The starting design is a nanobody (VHH) that sits against a mostly loop-built surface of a bacterial multidrug transporter.

Target sequence: MSETAEKIIYVTTNGPESPEKATLPFKLANAGLALDLDVVLALQGPAVYLAMPGMIPHVPDTNTSSLKQMLEVFVESGGRLLVCIPCMEERNLKATDLIEQAVPTSGSALTEEILSAKAILTY

Starting nanobody: QVQLQESGGGLVQAGGSLRLSCAASGSDFDIKVMGWYRQAPGKEREFVAAIDDGGSTDYRDSVKGRFTISRDNAKNTVYLQMNSLKPEDTAVYYCAALNIPGDRANPYWGQGTQVTVSS

Predicted complex (target, then binder):
């Protein structure tokens, strides 16, 4: 990953309780990775559950990739998955409950990521 | 509230099979995902398998082809058929469920059932 790559951040609070809304930032994040951008996806609130292995409900949709598949593509393609530490603590989640690619992230660390980003979208 | 009751653990010889069950009960529940985690002594808890209410499954790579997860939505029960068991599968197996009544997600954990695979 180049230190000079343009960075875009998607911050989402939509978790398994809102499967369609949870899917949207992954679609855009994967498009950004296909453009060779540095793509960060920050999970907050109930969205932190998306980082638990197997805890993503199937999103019923016709011919699109499932949310589970989109997350797999994101992390395998070098996407950076940041997970809100206070949100994990409120939900009694440990780092070892998450997929290995998920990075528990403090508010100060996320703020630093934001300050160096070209664009930030919230969901 | 959701309560999870596990059964089917035990001692089995390497190469053998076991079938774990986990029944969910309670009120005000809409269980979207059920699955299994395991924890061996001195190790961190790890994911094994999960199945959602539409039948979509996910497995840890080391168990693919040997373990099969299934679900009876009418009974709110998940099953884990474990074949070709190896000593490294020895662990306490925990049932997990993600309950989403309305717009709030709540995970629940069972008390665990011991699986021991002897060589």
């Amino acid at each position: 990953m180049s230190e000079t790559a343009e960075k875009i951040i998607y911050v989402t609070t939509n978790g398994p309780e809102s499967p369609e809304k949870a899917t949207l930032p992954f679609k855009l994040a994967n498009a950004g990775l296909a453009l060779d951008l540095d793509v960060v996806l920050a999970l907050q609130g109930p969205a932190v559950y998306l980082a638990m292995p197997g805890m993503i409900p199937h999103v019923p949709d016709t011919n699109t990739s499932s949310l589970k598949q989109m997350l797999e593509v994101f992390v395998e393609s070098g996407g950076r998955l940041l997970v809100c530490i206070p949100c994990m603590e409120e939900r009694n989640l440990k780092a070892t409950d998450l997929i290995e690619q998920a990075v528990p992230t403090s508010g100060s660390a996320l703020t630093e990521e934001i300050l160096s980003a070209k664009a930030i979208l919230t969901y | 509230q959701v309560q999870l009751q596990e059964s089917g653990g035990g001692l089995v010889q390497a190469g053998g099979s076991l079938r774990l069950s986990c029944a969910a009960s309670g009120s005000d529940f809409d269980i979207k995902v059920m699955g299994w985690y395991r924890q061996a002594p001195g190790k961190e808890r790890e994911f094994v398998a999960a199945i959602d209410d539409g039948g979509s499954t996910d497995y840890r790579d080391s168990v693919k082809g040997r373990f099969t997860i299934s679900r009876d939505n009418a009974k709110n029960t998940v099953y884990l058929q474990m074949n070709s068991l190896k000593p490294e599968d020895t662990a306490v197996y925990y049932c997990a469920a993600l309950n989403i009544p309305g717009d709030r997600a709540n995970p629940y954990w069972g008390q665990g059932t011991q699986v021991t695979v002897s060589s």

All structures here are modelled, and every verdict on binding is a prediction from a computed interface score, not a measurement. Numbering is sequential along each chain.

The nanobody's CDR1 loop rests on target Met55 and Pro57, CDR2 meets Gly54, His58 and Lys68, and CDR3 covers Pro16, Glu17, Tyr49 and Met55. The framework also takes part: Tyr37 hydrogen-bonds to the backbone of target Pro53, and Arg45 forms a salt bridge with target Asp97. Each trial is compared with the baseline, the best design so far.

## Trial 1: position 32

Lys32→Tyr in CDR1 is predicted to be harmful. Lysine packs against target Pro57, and a rigid ring may fit there less easily than a flexible chain. The variant cannot be placed reliably, so this is only an inference.

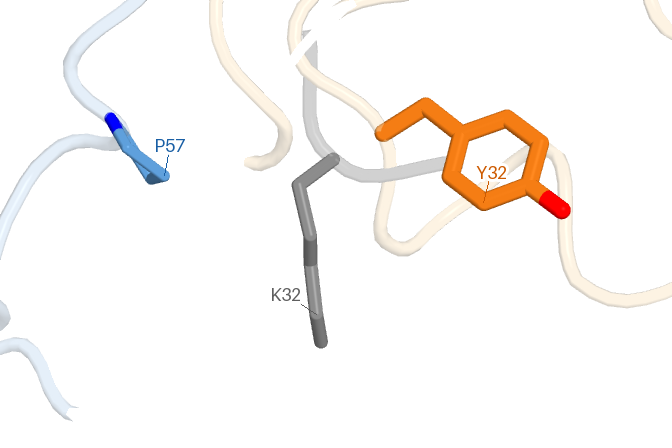
Lys32→Tyr overlaid on the baseline pose near target Pro57, with the old side chain gray, the new one orange and the target blue. In every panel, a dashed line is a polar contact in that particular model; the discussion ignores those that don't recur across predictions.

## Trial 2: positions 52 and 56

Asp52→Arg with Ser56→Tyr brings a large predicted loss. Both original CDR2 residues touch target His58, and Asp52 hydrogen-bonds to its backbone. Two bulkier side chains may crowd this spot, although no dependable pose confirms it.

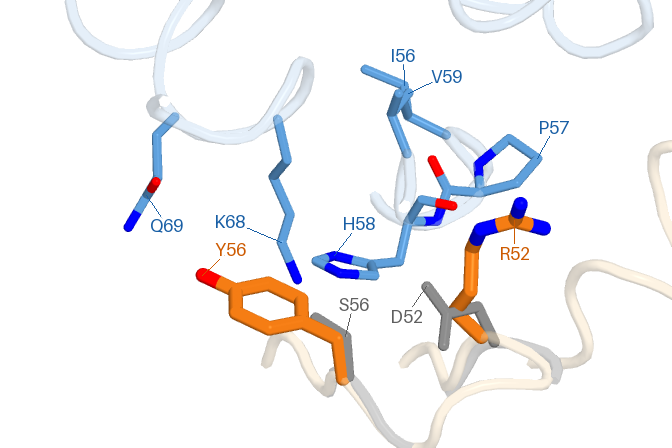
Asp52→Arg and Ser56→Tyr overlaid on the baseline pose near target Pro57, His58 and Lys68.

## Trial 3: position 96

With Ala96→Lys, the modelled interaction gets weaker. Alanine, at the base of CDR3, only grazes target Met55. The new geometry is uncertain, but a long, charged side chain plausibly suits that nonpolar neighbour poorly.

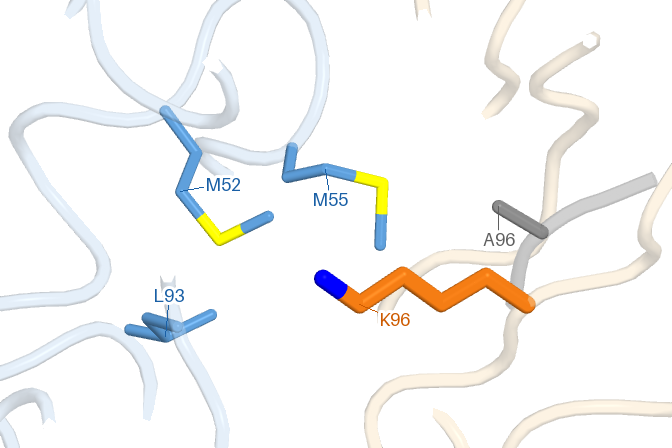
Ala96→Lys with target Met52, Met55 and Leu93.

## Trial 4: positions 32 and 105

The variant carrying Lys32→Glu and Ala105→Tyr is inferior by the score. The original residues lie against target Pro57 and Tyr49, respectively. Either the charge reversal or the added bulk could be responsible, and the variant's placement is too doubtful to decide.

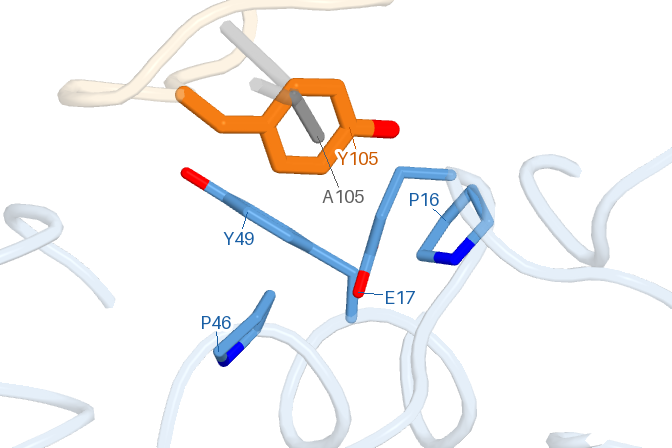
Ala105→Tyr with target Pro16, Glu17 and Tyr49.

## Trial 5: positions 52 and 98

Together, Asp52→Ile and Leu98→Ser are predicted to be very harmful. Isoleucine's side chain cannot hydrogen-bond to the backbone of target His58, while serine offers little of the nonpolar surface that leucine lays on target Pro16 and Met55. Both explanations rest on chemistry, since the new contacts are unresolved.

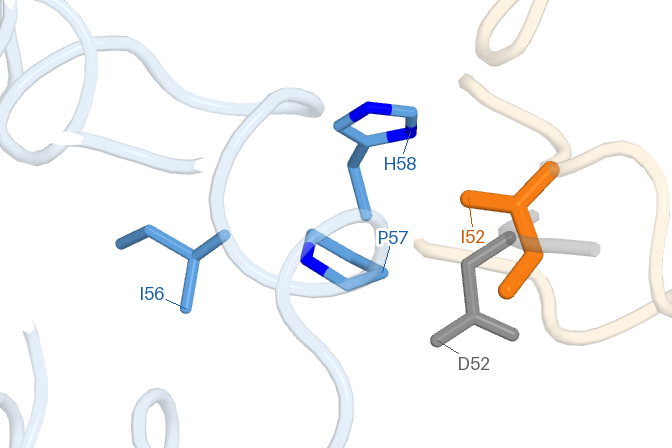
Asp52→Ile with target Ile56, Pro57 and His58.

## Trial 6: positions 103 and 105

Asp103→His plus Ala105→Pro gives a predicted loss. In the baseline, Asp103 brushes target Glu17 and Ala105 rests on target Tyr49. Proline could constrain CDR3 awkwardly, but there is no trustworthy pose, and the histidine may matter too.

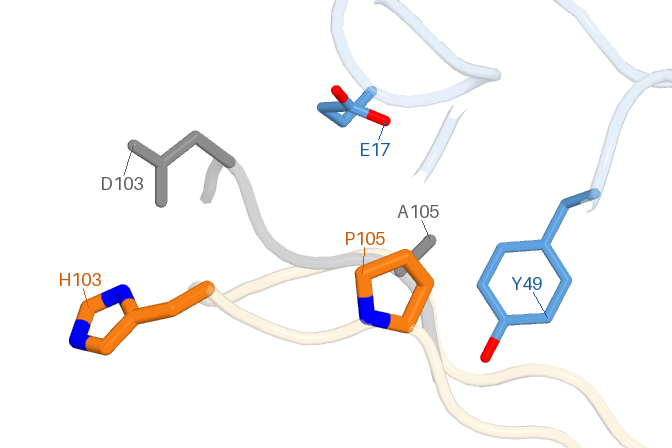
Asp103→His and Ala105→Pro with target Glu17 and Tyr49.

## Trial 7: position 33

Val33→Ile is predicted to be helpful and enters the baseline. Isoleucine keeps valine's contacts with target Met55 and Pro57 and also reaches Ile56, while binder Tyr37 gains packing against target Met52 and Met55. One extra carbon seems to fill the space along this hydrophobic loop more completely.

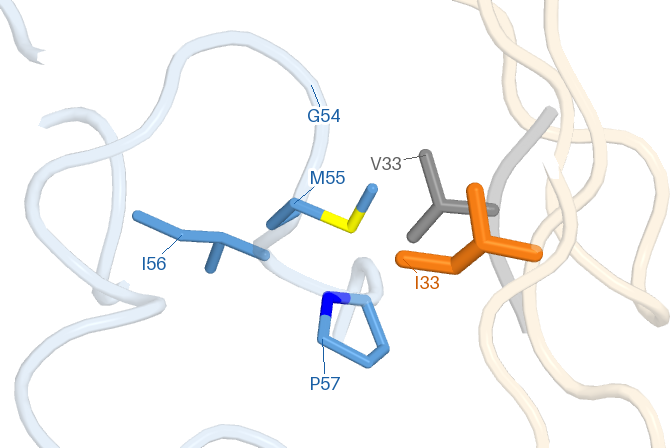
Val33→Ile with target Met55, Ile56 and Pro57.

## Trial 8: positions 104 and 107

With Arg104→Glu and Pro107→Met, the modelled interaction gets stronger, and both replacements are carried forward. Proline touches only target Tyr49. Methionine keeps that contact, adds Met52 and Met55, and hydrogen-bonds to Tyr49 through its own backbone, which now has the NH that proline lacks. Binder Leu98 also gains target Tyr49, though Tyr37 loses target Met55.

Position 104 goes from no stable contact to skimming target Glu17. Met107 is therefore the likelier contributor, but its effect is not isolated.

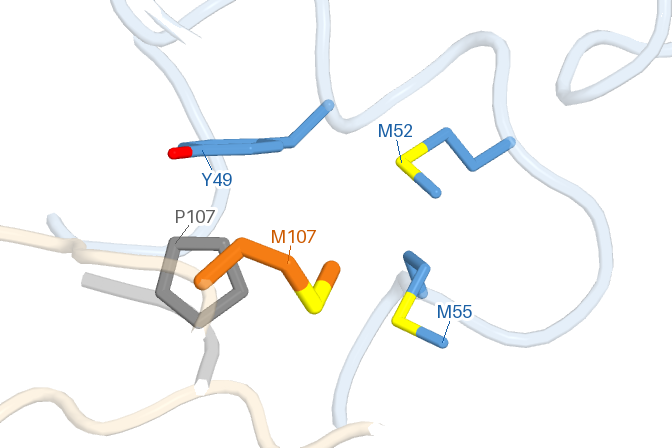
Pro107→Met with target Tyr49, Met52 and Met55.

## Trial 9: positions 58 and 98

Combining Asp58→Ser and Leu98→Asp yields a design far inferior by the score, with no reliable pose. Serine cannot keep binder Asp58's salt bridge to target Lys68. Aspartate at 98 would put a charge where leucine meets target Pro16 and Tyr49, probably a poor trade.

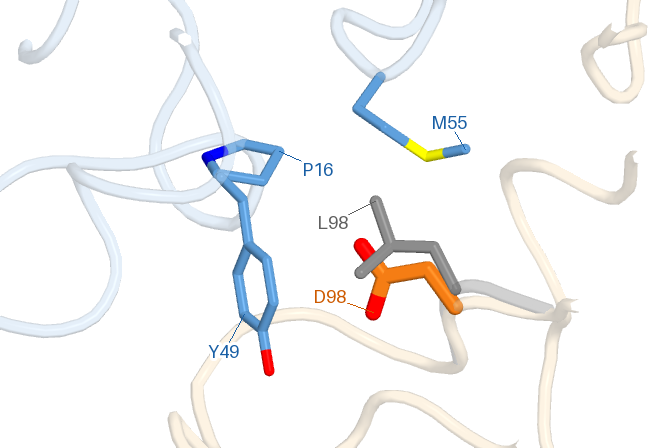
Leu98→Asp overlaid on the baseline pose near target Pro16, Tyr49 and Met55.

## Trial 10: positions 32 and 107

Lys32→Trp with Met107→Ile produces a large predicted loss. Lys32 has no stable contact in this baseline, whereas tryptophan reaches target Pro16, Pro19 and Pro57. Meanwhile, Ile107 holds target Tyr49 and Met52 but loses Met55, and binder Asp52 loses its hydrogen bond to target His58. The new packing may come at the expense of fit elsewhere.

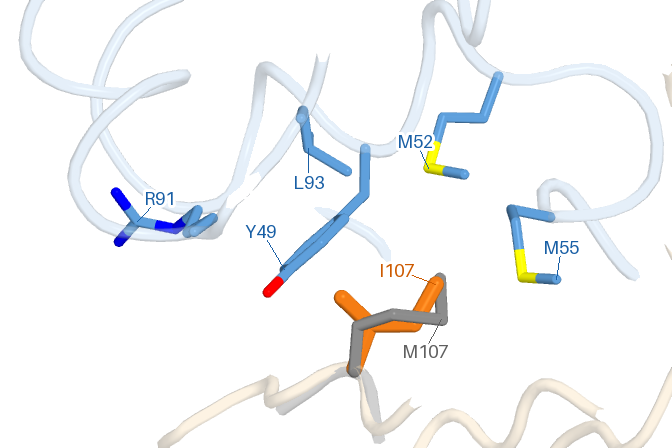
Met107→Ile with target Tyr49, Met52, Met55 and Leu93.

## Trial 11: position 107

Alone, Met107→Ile is predicted to be harmless, scoring about the same, and the baseline keeps methionine. Isoleucine preserves the backbone hydrogen bond and the packing against target Tyr49, Met52 and Met55. This points to Trp32, alone or in combination, as the source of the previous loss.

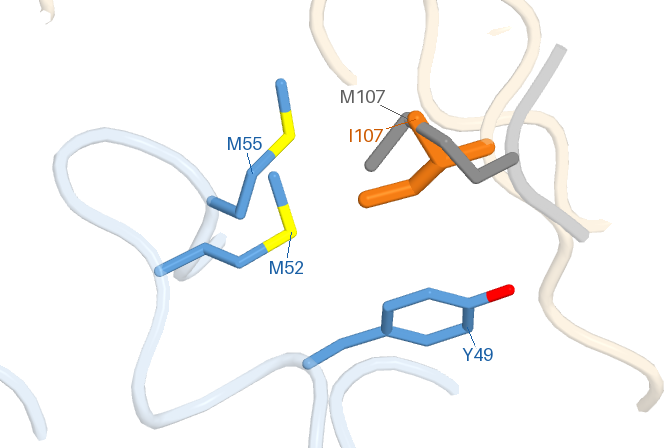
Met107→Ile with target Tyr49, Met52 and Met55.

## Trial 12: positions 52 and 107

The design with Asp52→Asn and Met107→Phe is superior by the score and becomes the baseline. Asn52 hydrogen-bonds to the target backbone at Ile56 instead of His58, and lies against Pro57 and His58. Phe107 retains methionine's contacts and extends to target Leu93, suggesting that a broad ring suits this hydrophobic patch.

Binder Asp53 and Trp109 gain hydrogen bonds to the backbones of target His58 and Asn92, respectively. Neither replacement can take sole credit.

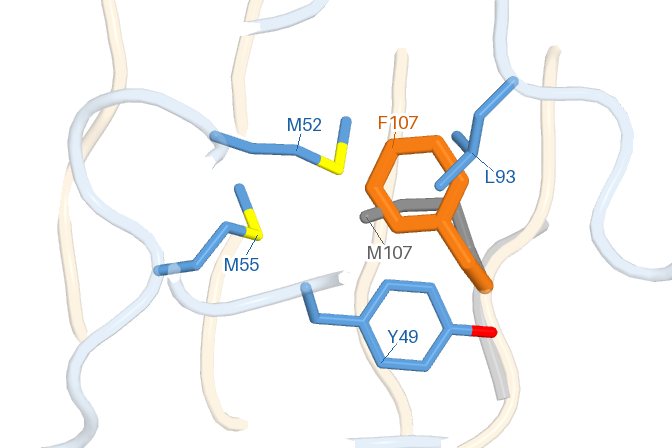
Met107→Phe with target Tyr49, Met52, Met55 and Leu93.

## Trial 13: position 107

After Phe107→Arg, the modelled interaction gets much weaker. Phenylalanine sits among target Tyr49, Met52, Met55 and Leu93. Arginine's placement is uncertain, but burying its charge among these largely nonpolar residues would probably be costly.

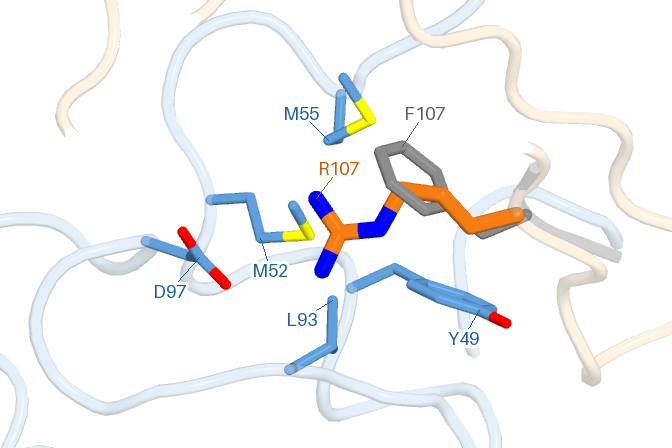
Phe107→Arg overlaid on the baseline pose near target Tyr49, Met52, Met55 and Leu93.

## Trial 14: positions 100 and 105

Ile100→Tyr and Ala105→Met are jointly predicted to be very harmful. Ile100 covers target Pro16 and Glu17, and Ala105 meets target Tyr49. Enlarging both may overfill the space under CDR3, though the model gives no clear arrangement to inspect.

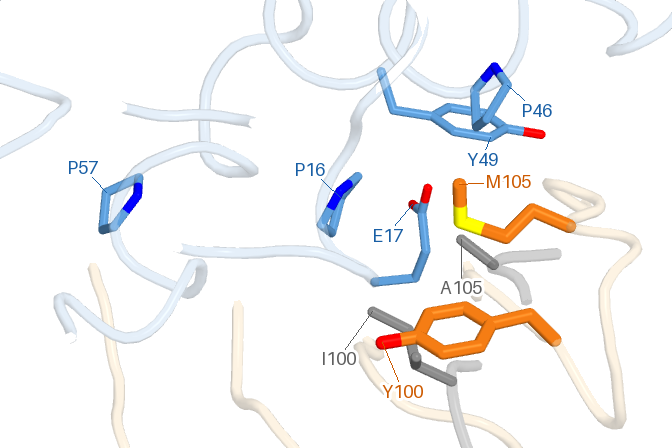
Ile100→Tyr and Ala105→Met with target Pro16, Glu17 and Tyr49.

## Trial 15: positions 32 and 105

Pairing Lys32→Leu with Ala105→Arg leads to a large predicted loss. Leucine gives up lysine's contact with target Pro57, and arginine trades packing against target Tyr49 for a hydrogen bond to the backbone of Glu90. Binder Tyr37 also loses target Asp97, and Asn52 loses target Pro57. The new bond apparently cannot compensate.

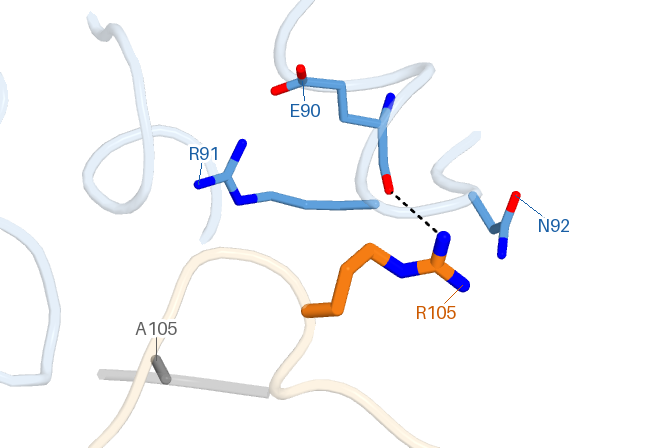
Ala105→Arg near target Glu90, Arg91 and Asn92, with the old binder overlaid on the new pose.

## Trial 16: positions 33 and 53

With Ile33→Val and Asp53→Asn, the design is far inferior by the score. Valine keeps target Met55 but loses Ile56 and Pro57, while Asn53 lacks aspartate's hydrogen bond to the backbone of target His58. The pose shifts, and binder Tyr37 parts from target Asp97. Even conservative replacements can together alter contacts across an interface.

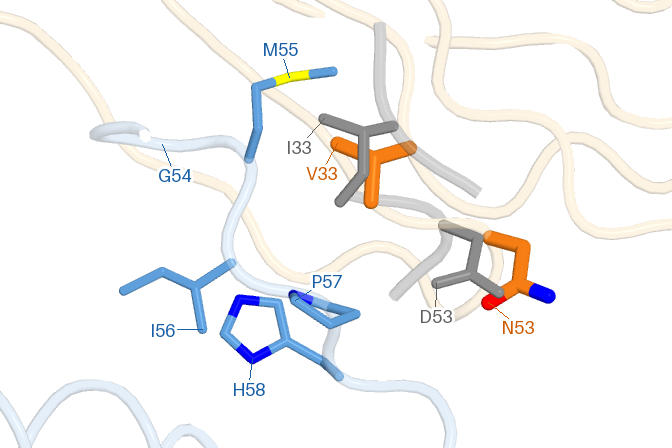
Ile33→Val and Asp53→Asn with target Met55, Ile56, Pro57 and His58.

## What the predictions favor

The best design is that of trial 12, which differs from the start by Val33→Ile, Asp52→Asn, Arg104→Glu and Pro107→Phe. It is far superior to the start by the score, and its interface is modelled with confidence.

Final nanobody: QVQLQESGGGLVQAGGSLRLSCAASGSDFDIKIMGWYRQAPGKEREFVAAINDGGSTDYRDSVKGRFTISRDNAKNTVYLQMNSLKPEDTAVYYCAALNIPGDEANFYWGQGTQVTVSS

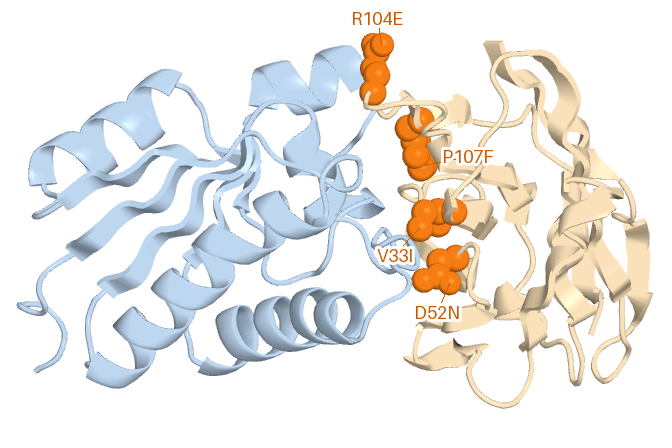
The final complex, with the target pale blue, the binder pale orange and side chains that differ from the start as orange spheres.

The predictions favor well-fitted hydrophobic side chains at the centre. Binder Ile33 covers target Met55, Ile56 and Pro57, while Phe107 lies against target Tyr49, Met52, Met55 and Leu93. Binder Leu98, Ile100 and a small Ala105 complete the packing, although these positions are changed only in paired replacements.

Around that centre, the favored design uses polar groups. Binder Asn52 and Asp53 hydrogen-bond to the target's loop backbone, Asp58 pairs with target Lys68, and framework Tyr37, Arg45 and Trp109 hold the region around target Asn92 and Asp97.

The predictions argue for keeping binder Lys32 and avoiding charge at 96 and 107, and probably at 98. With less certainty, they also argue against added bulk at 52, 56, 100 and 105.